Mutating a nanobody against bacterial chorismate mutase

The starting design was a 125-residue nanobody that sat across helices and an adjoining loop of a bacterial chorismate mutase. All structures and effects described here were predicted, and none rests on a binding measurement.

Target sequence: MLNLDDVRKSIDEIDSNLIQLLAKRYSICREVAHYKKTNGIPMMQPNRVEEVKGRCARMAEEQSLSGDFARQLYTLIINEACRIEDVIIDGE

Starting nanobody: QVQLVETGGGLVQTGGSLRLSCKASGRTFENLRMGWFRQAPGKERDFVAKILGIGGYTTYADSVKGRFTISRDNASNMVYLLMNNLKPEDTAVYYCAAAESNVGFIRPDEDKLYWGQGTQVTVSS

Folding the sequences together gives this model.
């Protein structure tokens, strides 16, 4: 039996987990950016960016989600990751 | 290698506007930090603005925030600097610059950047 209050609580928990996973992803990006800065390694490249978006779109389609939506989602995620890398490499 | 050509400089009255353009030649335009520096007579080159290739995040020198806007068009390999509310202290040679993604831009080792030839901007009283 579907209870809307129980459904809303479940969605709220999922949203909390999504934010925590994004935070973990960006924490790894910061660690990698420091490593790249120290070793003179370039930021993530456009062709690698397209590989990640493509893979995530295919994974989304396998889960019956829109591949186009997944590409847009990962555009936002990767743009923020690149901003984080730039701040570390070009900052103090 | 990357070659950069600036256009759009000139003489303008205080309070006026100019738009500088920079055409980049190269196949890796999206990999580059792009931006602008300026050099007033008798002074060092100073950072003005920077824009990332991926995501388009912008950074400005404090002296130009709110007056200048940097943008880029990756399809045409162009970077622009829209300069509004110009002041006499903005008078300088403006240089388009590019850096590989592992090279600092704001306080650069200048030998590691690609540079244009410069375009003169003169703001009269």
């Amino acid at each position: 039996m579907l209870n809307l209050d129980d459904v809303r609580k479940s969605i709220d928990e999922i949203d909390s987990n999504l934010i925590q996973l994004l935070a973990k992803r960006y924490s790894i990006c910061r660690e990698v950016a420091h490593y790249k800065k120290t070793n003179g390694i370039p930021m993530m490249q456009p062709n690698r960016v397209e590989e990640v978006k493509g893979r995530c779109a295919r994974m989304a389609e396998e889960q019956s989600l829109s591949g186009d939506f997944a590409r847009q989602l990962y555009t936002l995620i990767i743009n923020e990751a690149c901003r984080i890398e730039d701040v570390i490499i070009d900052g103090e | 290698q990357v070659q950069l050509v600036e256009t759009g400089g000139g003489l303008v009255q205080t309070g006026g506007s100019l738009r500088l353009s920079c055409k980049a030649s190269g196949r890796t335009f999206e990999n580059l930090r792009m931006g602008w520096f300026r050099q007033a007579p008798g002074k060092e080159r100073d950072f003005v603005a920077k824009i990332l290739g991926i995501g388009g995040y912008t950074t400005y020198a404090d002296s130009v925030k709110g007056r200048f806007t940097i943008s880029r068009d990756n399809a045409s390999n162009m970077v622009y600097l829209l300069m509004n509310n110009l002041k006499p202290e903005d008078t300088a040679v403006y240089y388009c610059a590019a850096a590989e993604s592992n090279v600092g831009f704001i306080r650069p080792d200048e030998d590691k950047l690609y540079w244009g030839q410069g375009t003169q901007v003169t703001v009269s009283s």

Residues are numbered sequentially along each chain, with no antibody scheme. The binder's Arg33, Lys50 and Arg107 formed salt bridges with an acidic stretch of the target made of Asp86, Asp90 and Glu92. In CDR2, Ile54 rested against target Pro46, Val49 and Cys82, while in CDR3, Ser101 and Asn102 hydrogen-bonded to the backbone of the target loop.

The first variant was L52D/R107W. Binder Leu52 had lain against target Asp86, and Arg107 had paired with Glu92. Predicted affinity fell sharply, and the complex could not be placed reliably. A carboxylate beside Asp86 and the loss of a salt bridge were both plausible causes.

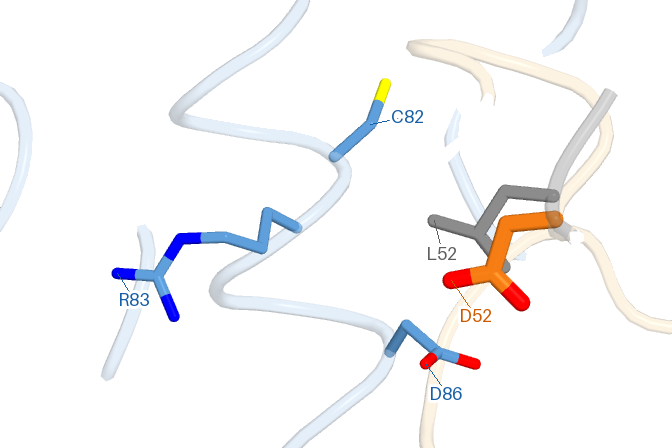
L52D laid onto the starting pose near target Cys82, Arg83 and Asp86, with the old side chain gray, the new one orange and target residues blue. The close-ups each come from a single predicted structure, whose polar contacts are dashed; the text counts only contacts that most of the models share.

L52F changed only the leucine next to target Asp86. By the model, this variant was less likely to bind. Its pose was uncertain, so crowding by the larger, rigid ring remained a guess.

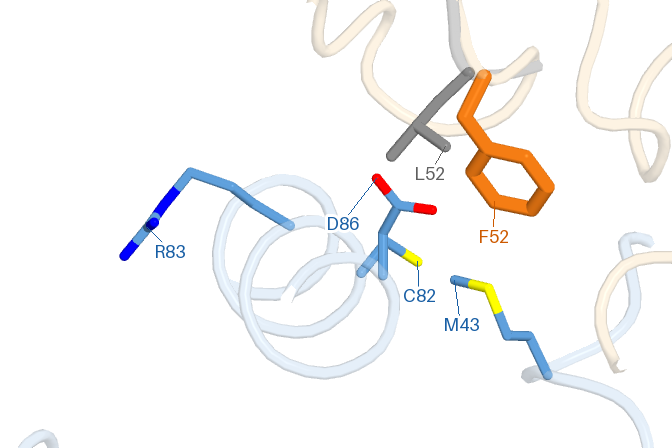
L52F with target Met43, Cys82, Arg83 and Asp86.

I106T altered a CDR3 residue that leaned on target Asp90 and hydrogen-bonded to it through the backbone. Predicted affinity was essentially unchanged, and the mutation was not kept. Threonine preserved the backbone bond and traded packing for a further hydrogen bond to Asp90, apparently an even exchange.

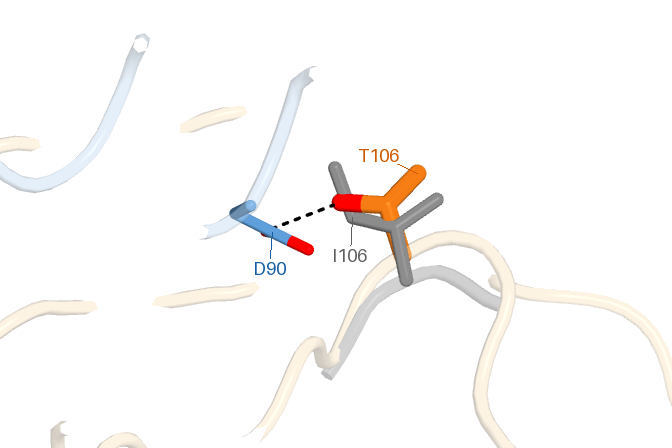
I106T with target Asp90.

In E30Y/G55A, both original residues were marginal: Glu30 in CDR1 grazed target Pro46, and Gly55 in CDR2 grazed target Asn79. The pair was computed to be strongly unfavorable. No dependable pose emerged to explain why, although glycine can allow backbone turns that other residues strain.

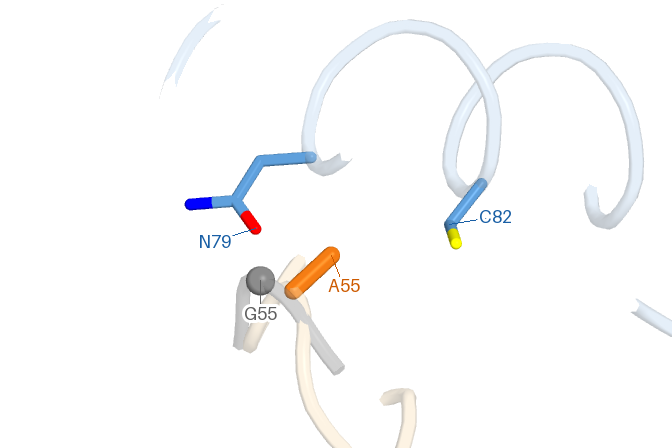
G55A laid onto the starting pose, with target Asn79 and Cys82.

G55L/G104L replaced the same glycine and another in CDR3, which just reached target Asp90. Predicted affinity dropped steeply, again without a trustworthy pose. Either leucine might have crowded or reshaped its loop.

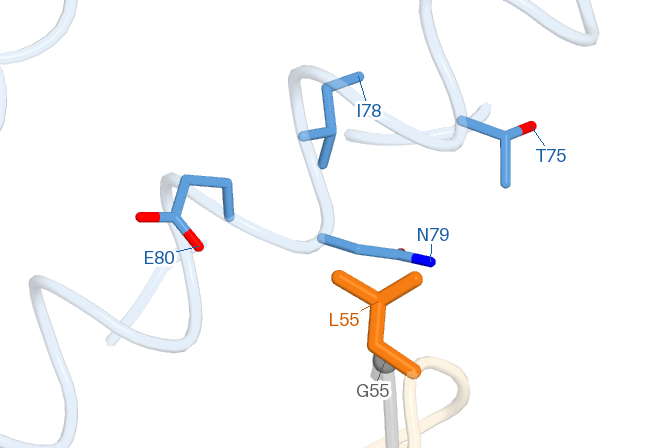
G55L laid onto the starting pose, with target Thr75, Ile78, Asn79 and Glu80.

G104P changed only the CDR3 glycine near target Asp90. It was expected to enhance affinity, and this variant became the parent sequence, the base for further mutations. Proline only brushed target Ile89 and Asp90, so contacts explained little. Its ring restricts the backbone and may have steadied the loop in a suitable shape.

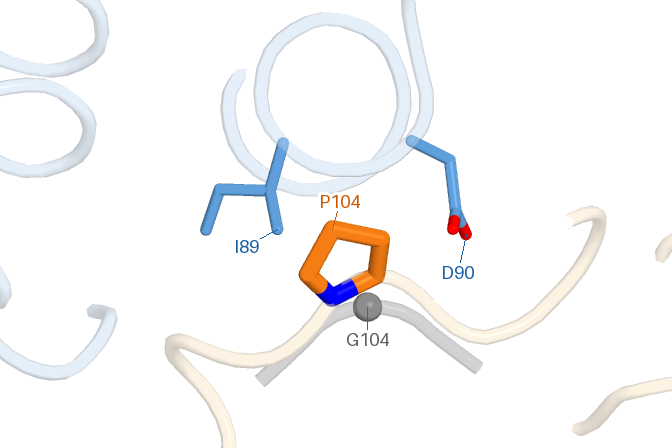
G104P with target Ile89 and Asp90.

Next came L52Q/F105M. Binder Leu52 now touched target Cys82 and Asp86, and the backbone of Phe105 in CDR3 bonded to target Asp90. Predicted affinity rose, and both mutations were carried forward. Gln52 still met Asp86, and Met105 kept the backbone bond. Elsewhere, binder Lys50, Ile54 and Tyr57 gained packing against target Asp90, Met44 and Asp86, respectively. This suggested a closer overall fit, though neither mutation could be credited alone.

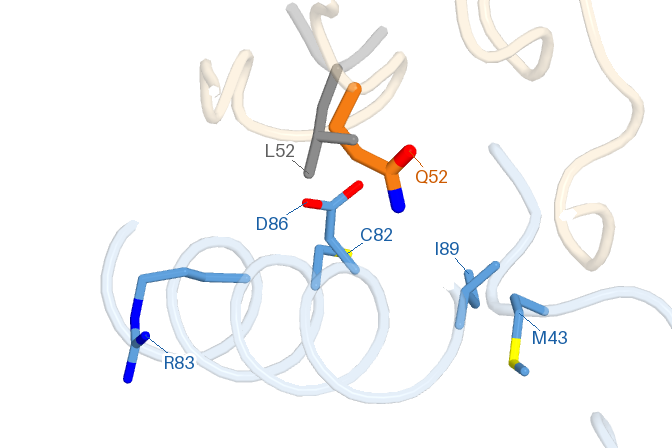
L52Q with target Met43, Cys82, Arg83, Asp86 and Ile89.

I54H/Y57L lay wholly in CDR2. Ile54 had nestled among target Met44, Gln45, Pro46, Val49 and Cys82, while Tyr57 covered target Arg83 and Asp86. The model made this variant much less likely to bind. His54 retained only Val49 and Leu57 only Arg83, although binder Asn102 regained contact with target Gly40. Polar histidine probably suited the largely nonpolar patch poorly, but losing the tyrosine ring may also have mattered.

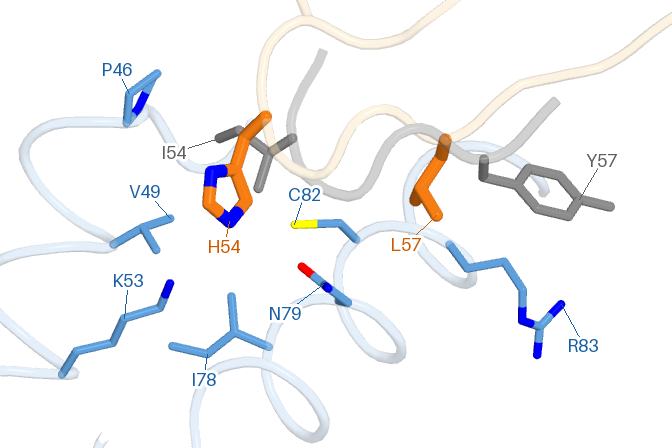
I54H/Y57L with target residues including Pro46, Val49, Cys82 and Arg83.

N31S/Q52I replaced Asn31 in CDR1, which hydrogen-bonded to target Gln45 and touched Pro46, along with the glutamine beside target Asp86. The combination was computed to be favorable and entered the parent sequence. Ser31 scarcely reached the target and binder Lys50 lost its packing against Asp90, but Ile52 met both Cys82 and Asp86. The branched, nonpolar side chain may have outweighed those losses, although its effect was not isolated.

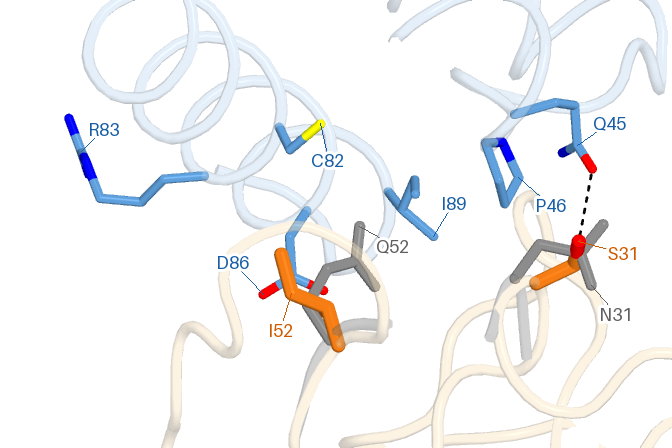
N31S/Q52I with target Gln45, Pro46, Cys82, Arg83, Asp86 and Ile89.

S31T/G55P involved light contacts, those of Ser31 with target Gln45 and Pro46 and of Gly55 with target Asn79. It was expected to reduce affinity greatly. Thr31 settled against Pro46 and Pro55 against Asn79, but binder Ile52 lost Cys82, and Ile54 lost Met44 and Val49. New contacts at the edge seemed to have come at the cost of central packing.

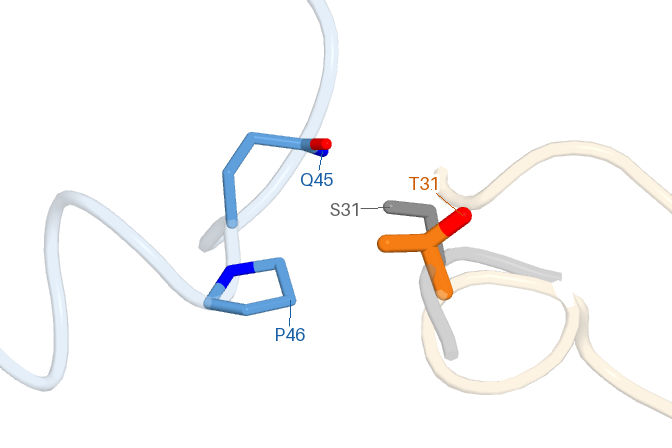
S31T with target Gln45 and Pro46.

I52E exchanged the isoleucine lying against target Cys82 and Asp86. A large fall in predicted affinity followed. Glutamate lost Cys82 and brought negative charge close to target Asp86 and Asp90. Because the similarly shaped but neutral glutamine had been tolerated, repulsion was the likely cause, consistent with the earlier variant containing L52D.

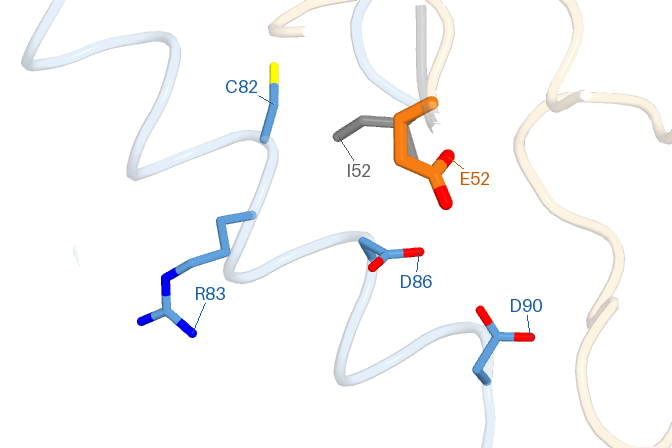
I52E with target Cys82, Arg83, Asp86 and Asp90.

S31Y/K50Y changed the serine near target Gln45 and Pro46 and the CDR2 lysine bridging to target Asp86 and Asp90. It was computed to be highly unfavorable. Tyr31 touched Pro46, and Tyr50 packed and hydrogen-bonded with both aspartates, while binder Asn102 lost its bond to target Ile41 and its contact with Met43. Neutral hydrogen bonds probably could not replace the salt bridges, though Tyr31 may have shared the blame.

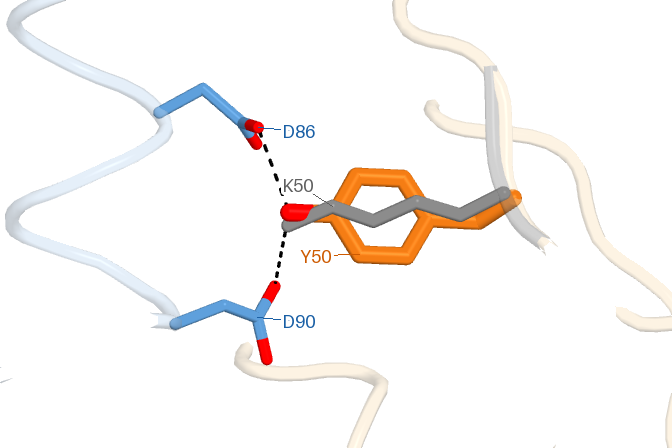
K50Y with target Asp86 and Asp90.

I54V/I106K replaced the isoleucine in the target's nonpolar patch and the one against target Asp90. Predicted affinity fell. Lys106 kept the same contacts without forming a salt bridge, whereas the shorter Val54 held Val49 and Cys82 but no longer reached Met44, Gln45 or Pro46. That lost packing was the more visible explanation.

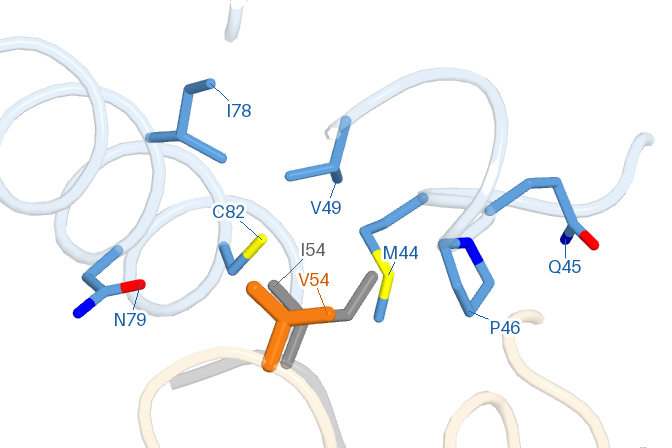
I54V with target residues including Met44, Gln45, Pro46, Val49 and Cys82.

In I52L/Y57G, the isoleucine had touched target Cys82 and Asp86, and the tyrosine had lain along target Arg83. This variant was far less likely to bind, by the model. Leu52 kept only Asp86, Gly57 made no lasting contact, and binder Asn102 again loosened from the target loop. Leucine had been workable in the starting design, so removing the ring was perhaps the greater cost.

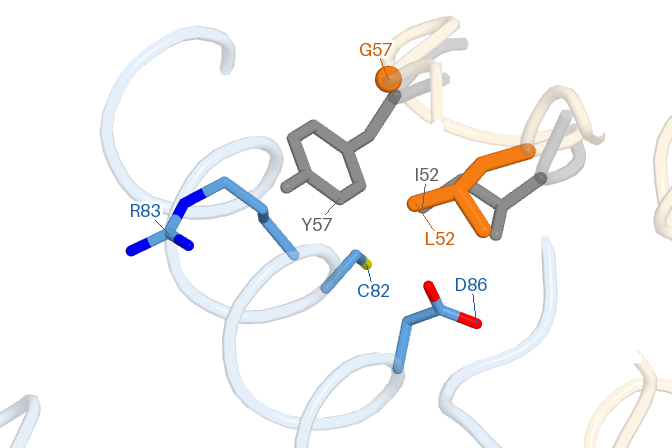
I52L/Y57G with target Cys82, Arg83 and Asp86.

G55S changed just the glycine that skimmed target Asn79. It was expected to reduce affinity. Serine made fuller contact with Asn79, so contacts did not explain the decline. A need for glycine's small size or backbone freedom would fit this result and the paired alanine, leucine and proline variants.

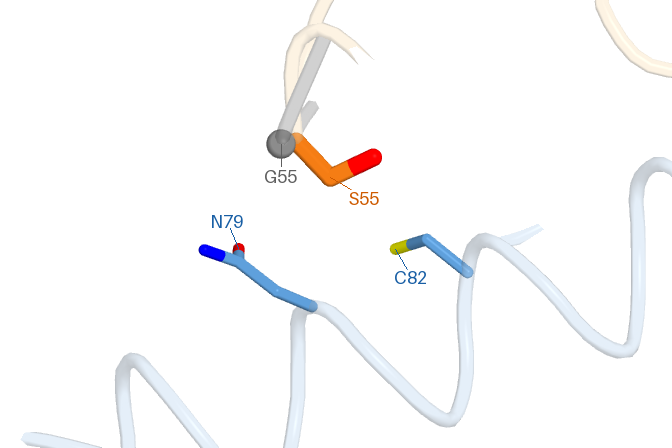
G55S with target Asn79 and Cys82.

I52L/Y57Q returned to the isoleucine on target Cys82 and Asp86 and the tyrosine on target Arg83. Predicted affinity fell a long way. Gln57 still touched Arg83 and added a hydrogen bond to the backbone of target Asn79, but Leu52 lost Cys82 and binder Asn102 loosened as before. The new bond apparently did not compensate, though the costs of the two mutations could not be separated.

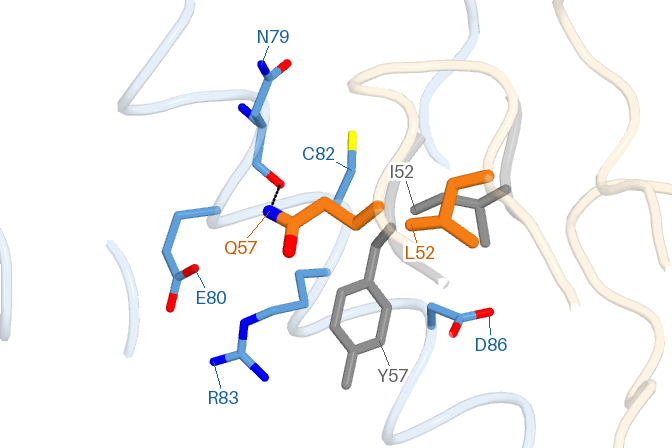
I52L/Y57Q with target Asn79, Glu80, Cys82, Arg83 and Asp86.

The best design overall carried N31S/L52I/G104P/F105M. By the model it was much more likely to bind than the start, with moderate confidence in its predicted interface.

Final nanobody: QVQLVETGGGLVQTGGSLRLSCKASGRTFESLRMGWFRQAPGKERDFVAKIIGIGGYTTYADSVKGRFTISRDNASNMVYLLMNNLKPEDTAVYYCAAAESNVPMIRPDEDKLYWGQGTQVTVSS

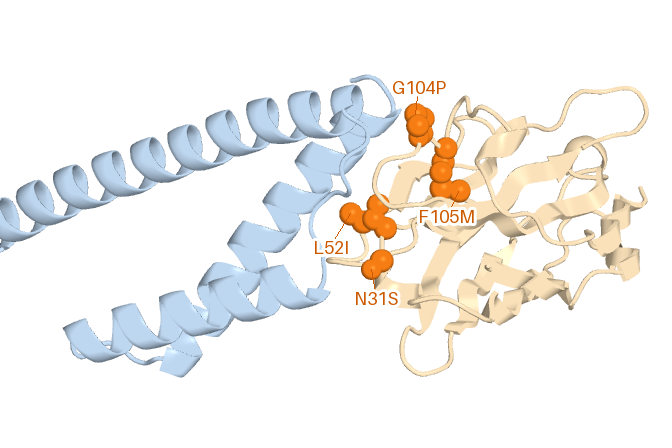
The final complex, with the target pale blue, the binder pale orange and side chains that differ from the start as orange spheres.

The predictions favored a binder that met target Asp86 and Asp90 with positive charge, from Arg33 and Lys50, and with backbone hydrogen bonds to Asp90 from binder positions 105 and 106. In CDR2 they favored an uncharged, medium-sized residue at 52, with isoleucine in the best design, together with isoleucine at 54 to span the nonpolar patch, glycine at 55, and tyrosine at 57 against target Arg83. In CDR3 they favored proline at 104 beside target Ile89, with Ser101 and Asn102 holding the target loop. They argued against acidic or bulky aromatic residues at 52 and against replacing Gly55. Less directly, through paired mutations, they also disfavored losing the charge at 50, a shorter or polar residue at 54, and losing the ring at 57.